# Nanobody substitutions against the crossover junction endodeoxyribonuclease RusA

Target, RusA from unclassified Caudoviricetes: MKTYEFTLPWPPTSNHFHQPVVMRKGRKVYARNVTSKDVKKYQKEVKRIMDELGLSGEMISQDVVVSITMHPKTNHKFDRSNFLKAYEDALVKCGFFEDDHWIDYGYIRKGEKVAGGKLVIKVEVK

Starting nanobody, numbered sequentially rather than by an antibody scheme: QVQLQESGGGLVQAGGSLRLSCAASGTTLIARLVGWYRQAPGKEREFVATIFGGFSIDYADSVKGRFTISRDNAKNTVYLQMNSLKPEDTAVYYCAVDGPLSPRFGYWGQGTQVTVSS

The predicted pose of the binder on its target:
Amino acid sequence: MKTYEFTLPWPPTSNHFHQPVVMRKGRKVYARNVTSKDVKKYQKEVKRIMDELGLSGEMISQDVVVSITMHPKTNHKFDRSNFLKAYEDALVKCGFFEDDHWIDYGYIRKGEKVAGGKLVIKVEVK
Amino acid sequence: QVQLQESGGGLVQAGGSLRLSCAASGTTLIARLVGWYRQAPGKEREFVATIFGGFSIDYADSVKGRFTISRDNAKNTVYLQMNSLKPEDTAVYYCAVDGPLSPRFGYWGQGTQVTVSS
Repeated sequence: MKTYEFTLPWPPTSNHFHQPVVMRKGRKVYARNVTSKDVKKYQKEVKRIMDELGLSGEMISQDVVVSITMHPKTNHKFDRSNFLKAYEDALVKCGFFEDDHWIDYGYIRKGEKVAGGKLVIKVEVK
Repeated sequence: QVQLQESGGGLVQAGGSLRLSCAASGTTLIARLVGWYRQAPGKEREFVATIFGGFSIDYADSVKGRFTISRDNAKNTVYLQMNSLKPEDTAVYYCAVDGPLSPRFGYWGQGTQVTVSS
């Protein structure tokens, strides 16, 4: 049916996707699940990229199969589950997906290193 | 039909500055991984800097703090601002863009010569 193929920048450090924000003083205005500044910057950049590709308003609500090749910039280990959440949240935030419960995965694989790092993403709409 | 054109190279004294430009046609650079590489005579081509969007920026250790990669989306152009240039920076500088679905840079410019005299 309809297929999308595009690349996204490497997401920020996945081990710290959700970090608590500690308010100096005052009551308890701590947001233990506040998205880090780097994650928010990533989401804005993904929106900018998807706007340029003409894809940010797709609002896909059908079942999809997503396949990802991850090209890290280093051989350092990373948490794959937090990594996947970062790009999924960014694609939902920019309006490509309506939400992430429609996503099945075809393959999720680590590719060779690429300077700067990147994700190669394929989306097939059922 | 992706084409890249570097410009801004030249001869400069050590300690000087140059700004390289990479203008693209046949693709939109904001949605691509863009890199600068350089090759000195008798040496292998080496990584200098990359940019993917405004977030994913990376530099070789040898140029950190001296070089800045940036882009102008309206001009579909990526820049390399090179400050505090050293004779060791003398090389042909290449702009490169990743290929679709490819882990490698698939499109390269012809290069621009940078010569830093002491």

Every structure and effect described here comes from a computer model's assessment of the interface, not from measurement.

## 1. What do A31N, F55W and S56N do to the starting nanobody?

Result: The mutant is predicted to bind far more weakly. Originally, A31 in CDR1 touches target L53, while in CDR2, F55 lies against target P12, D38, K41, Y42 and E45, and S56 hydrogen-bonds to the target's W10 backbone. The mutant cannot be placed reliably, and no single substitution can be blamed.

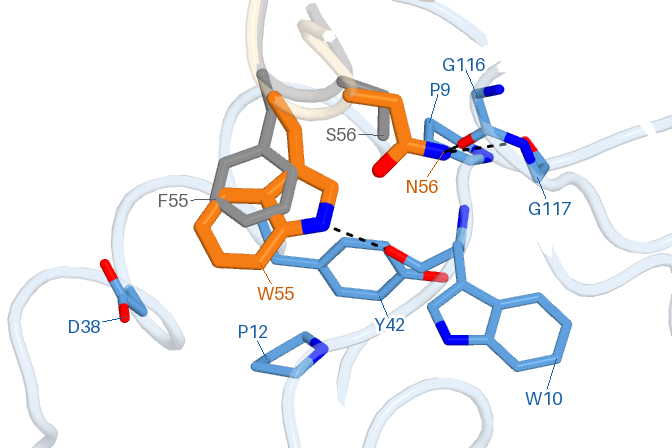
F55W and S56N near target W10, P12 and Y42, with old side chains gray, new ones orange and target residues blue. These views use one predicted model apiece and draw its polar contacts as dashes; the text counts only contacts that most of the models share.

## 2. How does A31L fare?

Result: It is predicted to bind more tightly and becomes the running best. Alanine reaches only target L53, whereas leucine also meets I49 and E52, probably covering more of this largely nonpolar helix patch. Nanobody L33 also gains contact with target V114.

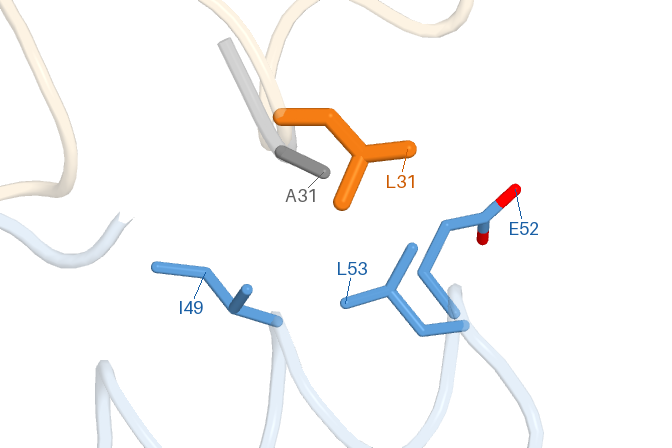
A31L beside target I49, E52 and L53.

## 3. What follows from L31K, L33V and G54D?

Result: Predicted binding is much weaker. In the running best, L31 covers the helix patch, L33 touches target V114, and the backbone of G54 in CDR2 hydrogen-bonds to target K41 and E45. No dependable pose emerges. Lysine beside nonpolar residues or aspartate near E45 could each be costly.

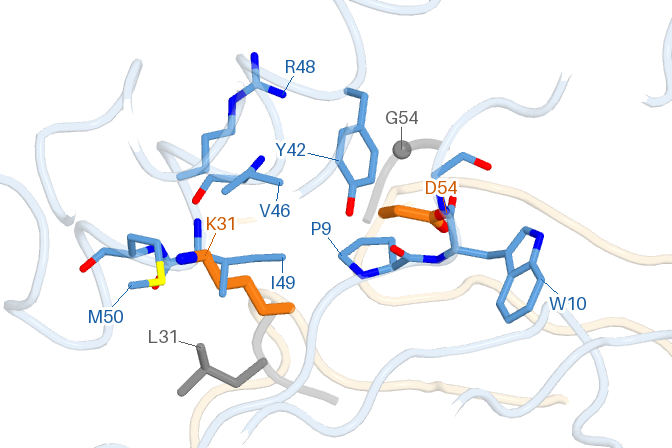
G54D and L31K overlaid on the earlier pose, near target Y42, R48 and I49.

## 4. What happens with L31R?

Result: This mutant is predicted to bind far more weakly, and its position on the target is uncertain. Arginine could in principle pair with target E52, but its long, charged side chain probably suits I49 and L53 poorly.

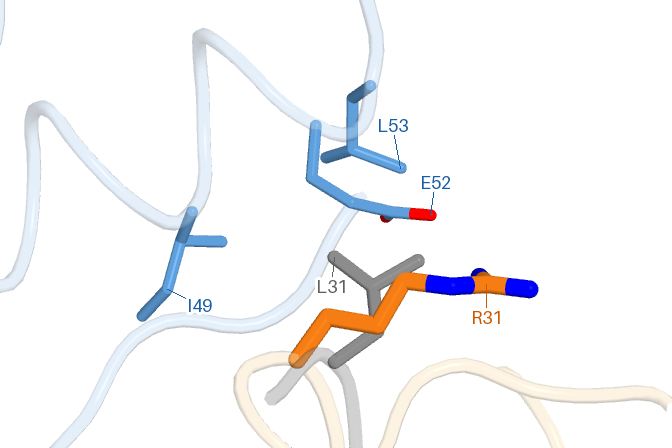
L31R beside target I49, E52 and L53.

## 5. What is the effect of L31V, G54N and G99D?

Result: Tighter binding is predicted, and all three are carried forward. V31 keeps leucine's three partners. N54 retains a backbone hydrogen bond to target E45, though not K41. In CDR3, G99 only grazes target K118, whereas D99 forms a backbone hydrogen bond with it.

Elsewhere, nanobody F52 gains target I49 and nanobody D58 forms a salt bridge with target K73, while the L33–V114 and S56–W10 contacts disappear. The credit cannot be divided among the substitutions.

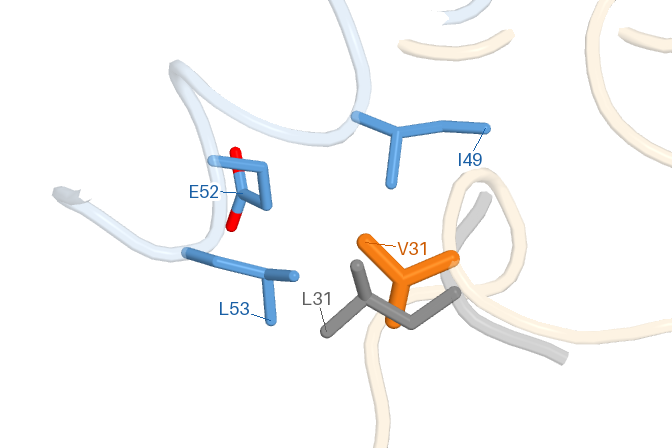
L31V beside target I49, E52 and L53.

## 6. Where does F52I leave the design?

Result: It is expected to bind much more weakly. F52 in CDR2 nestles among target T7, L8, P9, I49 and K118, and the isoleucine mutant has no trustworthy pose. Both residues are hydrophobic, so the ring's size and flat shape probably matter.

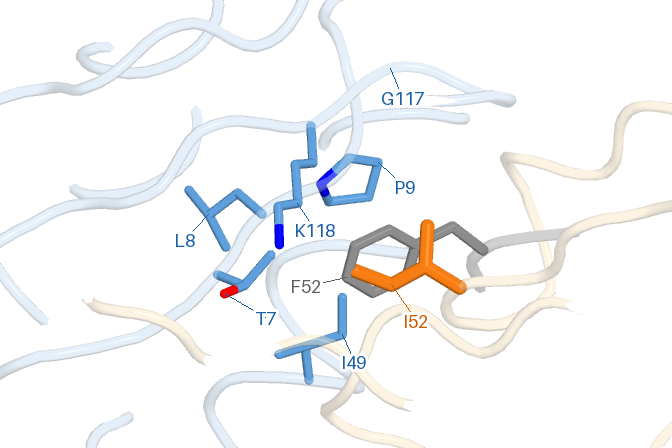
F52I among target T7, L8, P9, I49 and K118.

## 7. What does P100Y do?

Result: Predicted binding is about the same, and proline stays. P100 in CDR3 makes a backbone hydrogen bond to target T7. Tyrosine instead rests against target F6 and T7 and bonds through backbone to K118. Nanobody L101 gains contacts, but D99 loses its bond to K118, so gains and losses may cancel.

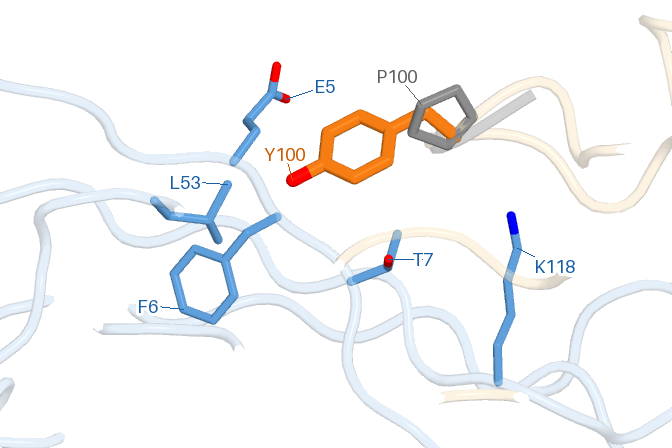
P100Y near target F6, T7 and K118.

## 8. How does F55V compare with the running best?

Result: The mutant is predicted to bind more tightly and takes over as the running best. F55 contacts target K41 and E45, with a backbone hydrogen bond to E45. Valine lacks that bond but touches both residues and adds P9 and Y42. A compact side chain may settle more easily between this loop and helix.

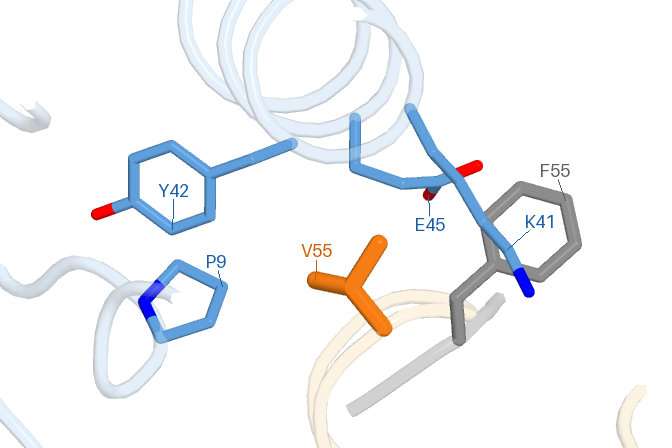
F55V among target P9, K41, Y42 and E45.

## 9. What comes of V31R, F52V and N54F?

Result: Far weaker binding is predicted, with no reliable pose. The substitutions replace valine on the helix patch, the ring beside target P9, and an asparagine that now hydrogen-bonds to target E45 through its side chain. Earlier single substitutions make the first two suspect, but none is isolated here.

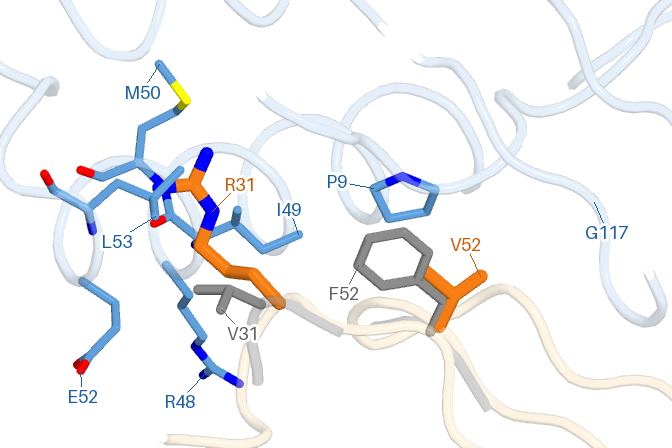
F52V and V31R overlaid on the earlier pose, near target P9, I49 and L53.

## 10. What happens with N54L?

Result: It is predicted to bind more weakly. Leucine keeps a backbone hydrogen bond to target E45 and touches R48, but loses the side-chain bond to E45 and the backbone bond to K41. The salt bridge from nanobody framework R71 to E45 also goes, as do the V55–Y42 and S56–G116 contacts. A polar neighbour seems to suit E45 better.

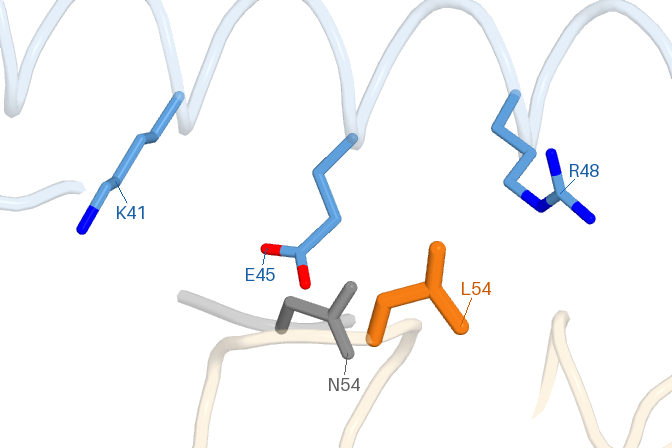
N54L near target K41, E45 and R48.

## 11. How do T28N, V55F and D98E fare together?

Result: The mutant is expected to bind far more weakly. N28 in CDR1 preserves threonine's hydrogen bond to target E52, and E98 in CDR3 preserves the salt bridge to target K118. F55 trades target P9 for P11 and P12.

Nanobody D58 gains contact with target G116, but the D58–K73 and R71–E45 salt bridges and the D99–K118 bond are lost. These losses may explain the drop, though which substitution causes them is unclear.

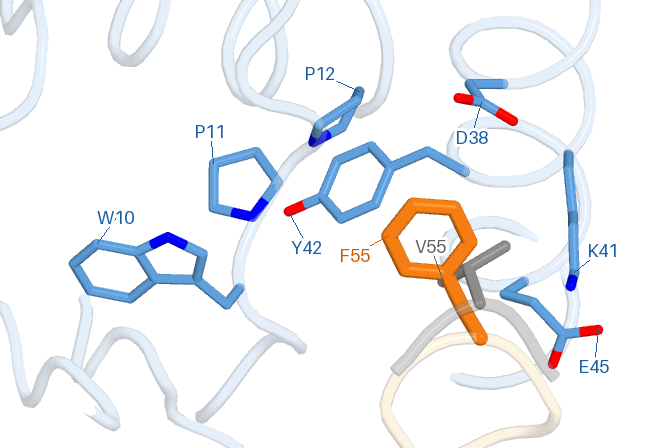
V55F near target P11, P12, Y42 and E45.

## 12. What is the effect of F52P?

Result: Predicted binding falls steeply, and the model cannot settle on a pose. Proline removes the ring that spans target T7, L8, P9, I49 and K118, and may also distort CDR2. As with isoleucine, a smaller nonpolar residue appears insufficient.

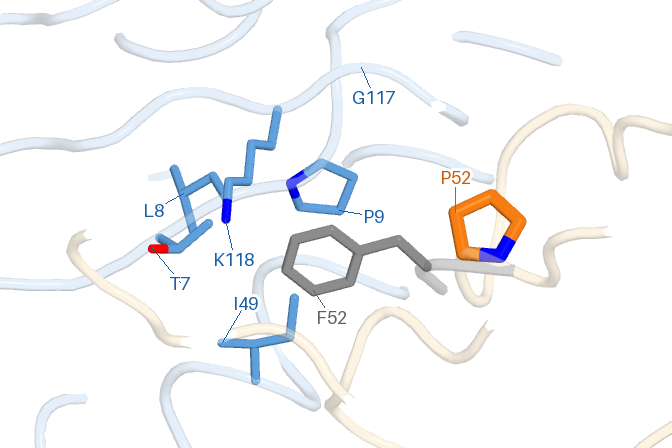
F52P among target T7, L8, P9, I49 and K118.

## 13. What does T50D do?

Result: It is predicted to bind much more weakly. T50 in CDR2 lies against target A115 and G116. Aspartate still touches A115 and hydrogen-bonds to the G116 backbone, so the contacts alone do not explain the loss. Burying a charge without an opposite charge nearby is one possible cost.

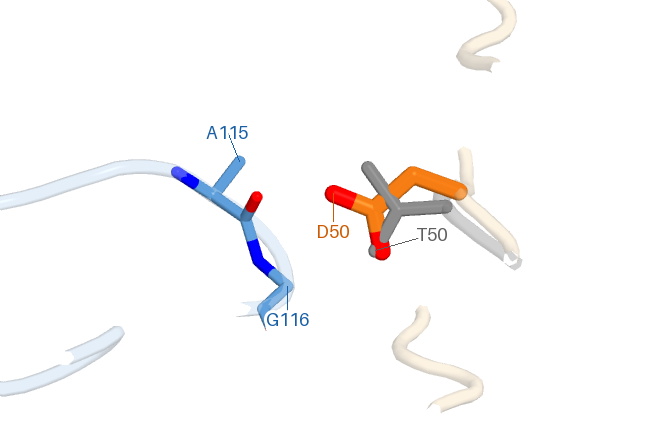
T50D beside target A115 and G116.

## 14. What follows from V31Y, T50K and F105L?

Result: Much weaker binding is expected, and no credible pose is found. V31 and T50 are small residues lying against the target, while F105 in CDR3 only brushes target V114 and A115. Tyrosine or lysine may crowd its site, but their effects cannot be separated from leucine's.

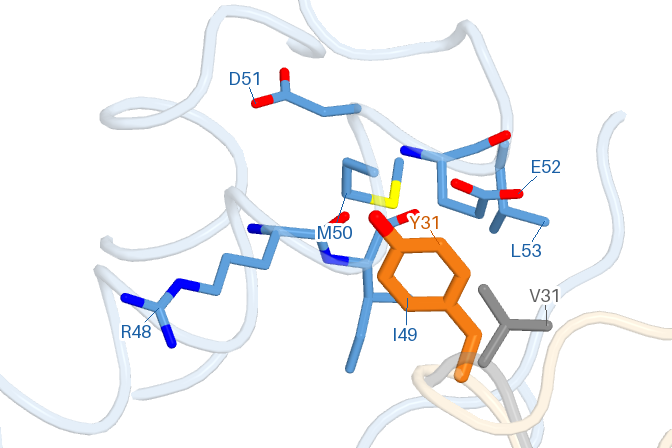
V31Y overlaid on the earlier pose, near target I49, E52 and L53.

## 15. Where do N54K, V55N and D98T leave the design?

Result: The mutant is predicted to bind far more weakly, and its placement is uncertain. It replaces the asparagine bonded to target E45, puts a polar group beside target P9 and Y42, and removes the charge that pairs with target K118. Any of these could contribute.

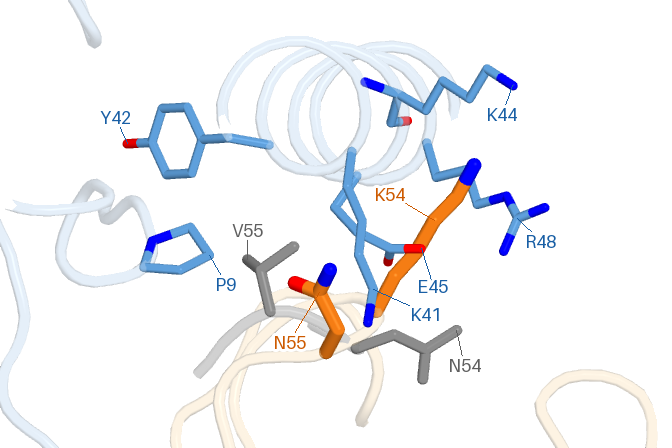
V55N and N54K overlaid on the earlier pose, near target K41, Y42 and E45.

## 16. How does D58W compare?

Result: Predicted binding is essentially unchanged, so aspartate stays. D58 in CDR2 forms a salt bridge with target K73. Tryptophan gives this up but spreads across K73, T74, A115 and G116, and the broader contact may compensate.

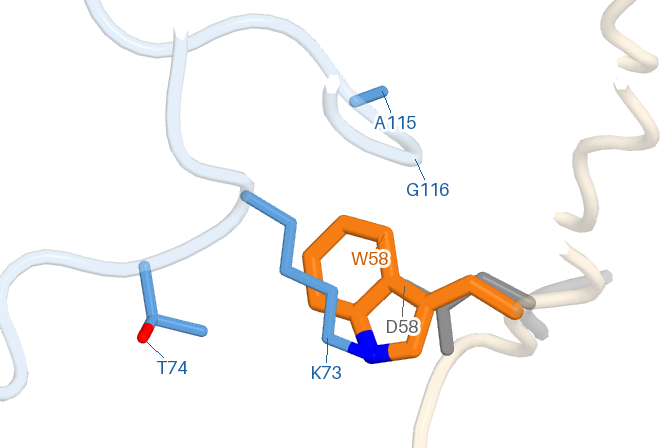
D58W beside target K73, T74, A115 and G116.

## Which design comes out best?

Mutant 8 is the overall best, carrying A31V, G54N, F55V and G99D relative to the start. It is predicted to bind far more tightly than the starting nanobody, and its interface is modelled with confidence.

Final sequence: QVQLQESGGGLVQAGGSLRLSCAASGTTLIVRLVGWYRQAPGKEREFVATIFGNVSIDYADSVKGRFTISRDNAKNTVYLQMNSLKPEDTAVYYCAVDDPLSPRFGYWGQGTQVTVSS

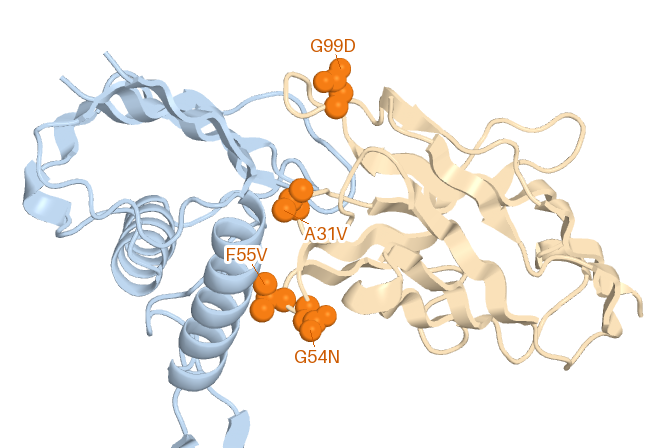
The final complex, with the target pale blue, the nanobody pale orange and side chains that differ from the start as orange spheres.

## What does this target want from a binder?

The predictions favor phenylalanine at nanobody position 52, against target T7, L8, P9, I49 and K118. They also favor modest aliphatic side chains along the target helix: valine or leucine at 31 by I49 and L53, and valine at 55 by P9 and Y42.

Around these, the best model has N54 and R71 engaging target E45, T28 bonded to target E52, and D98, D99 and S102 holding target K118. Only N54 among these is tested alone, and it is preferred to leucine. Small, uncharged T50 suits target A115 and G116, while positions 58 and 100 each tolerate an aromatic replacement without predicted gain.

The predictions argue against arginine at 31, aspartate at 50, leucine at 54 and smaller replacements for the ring at 52.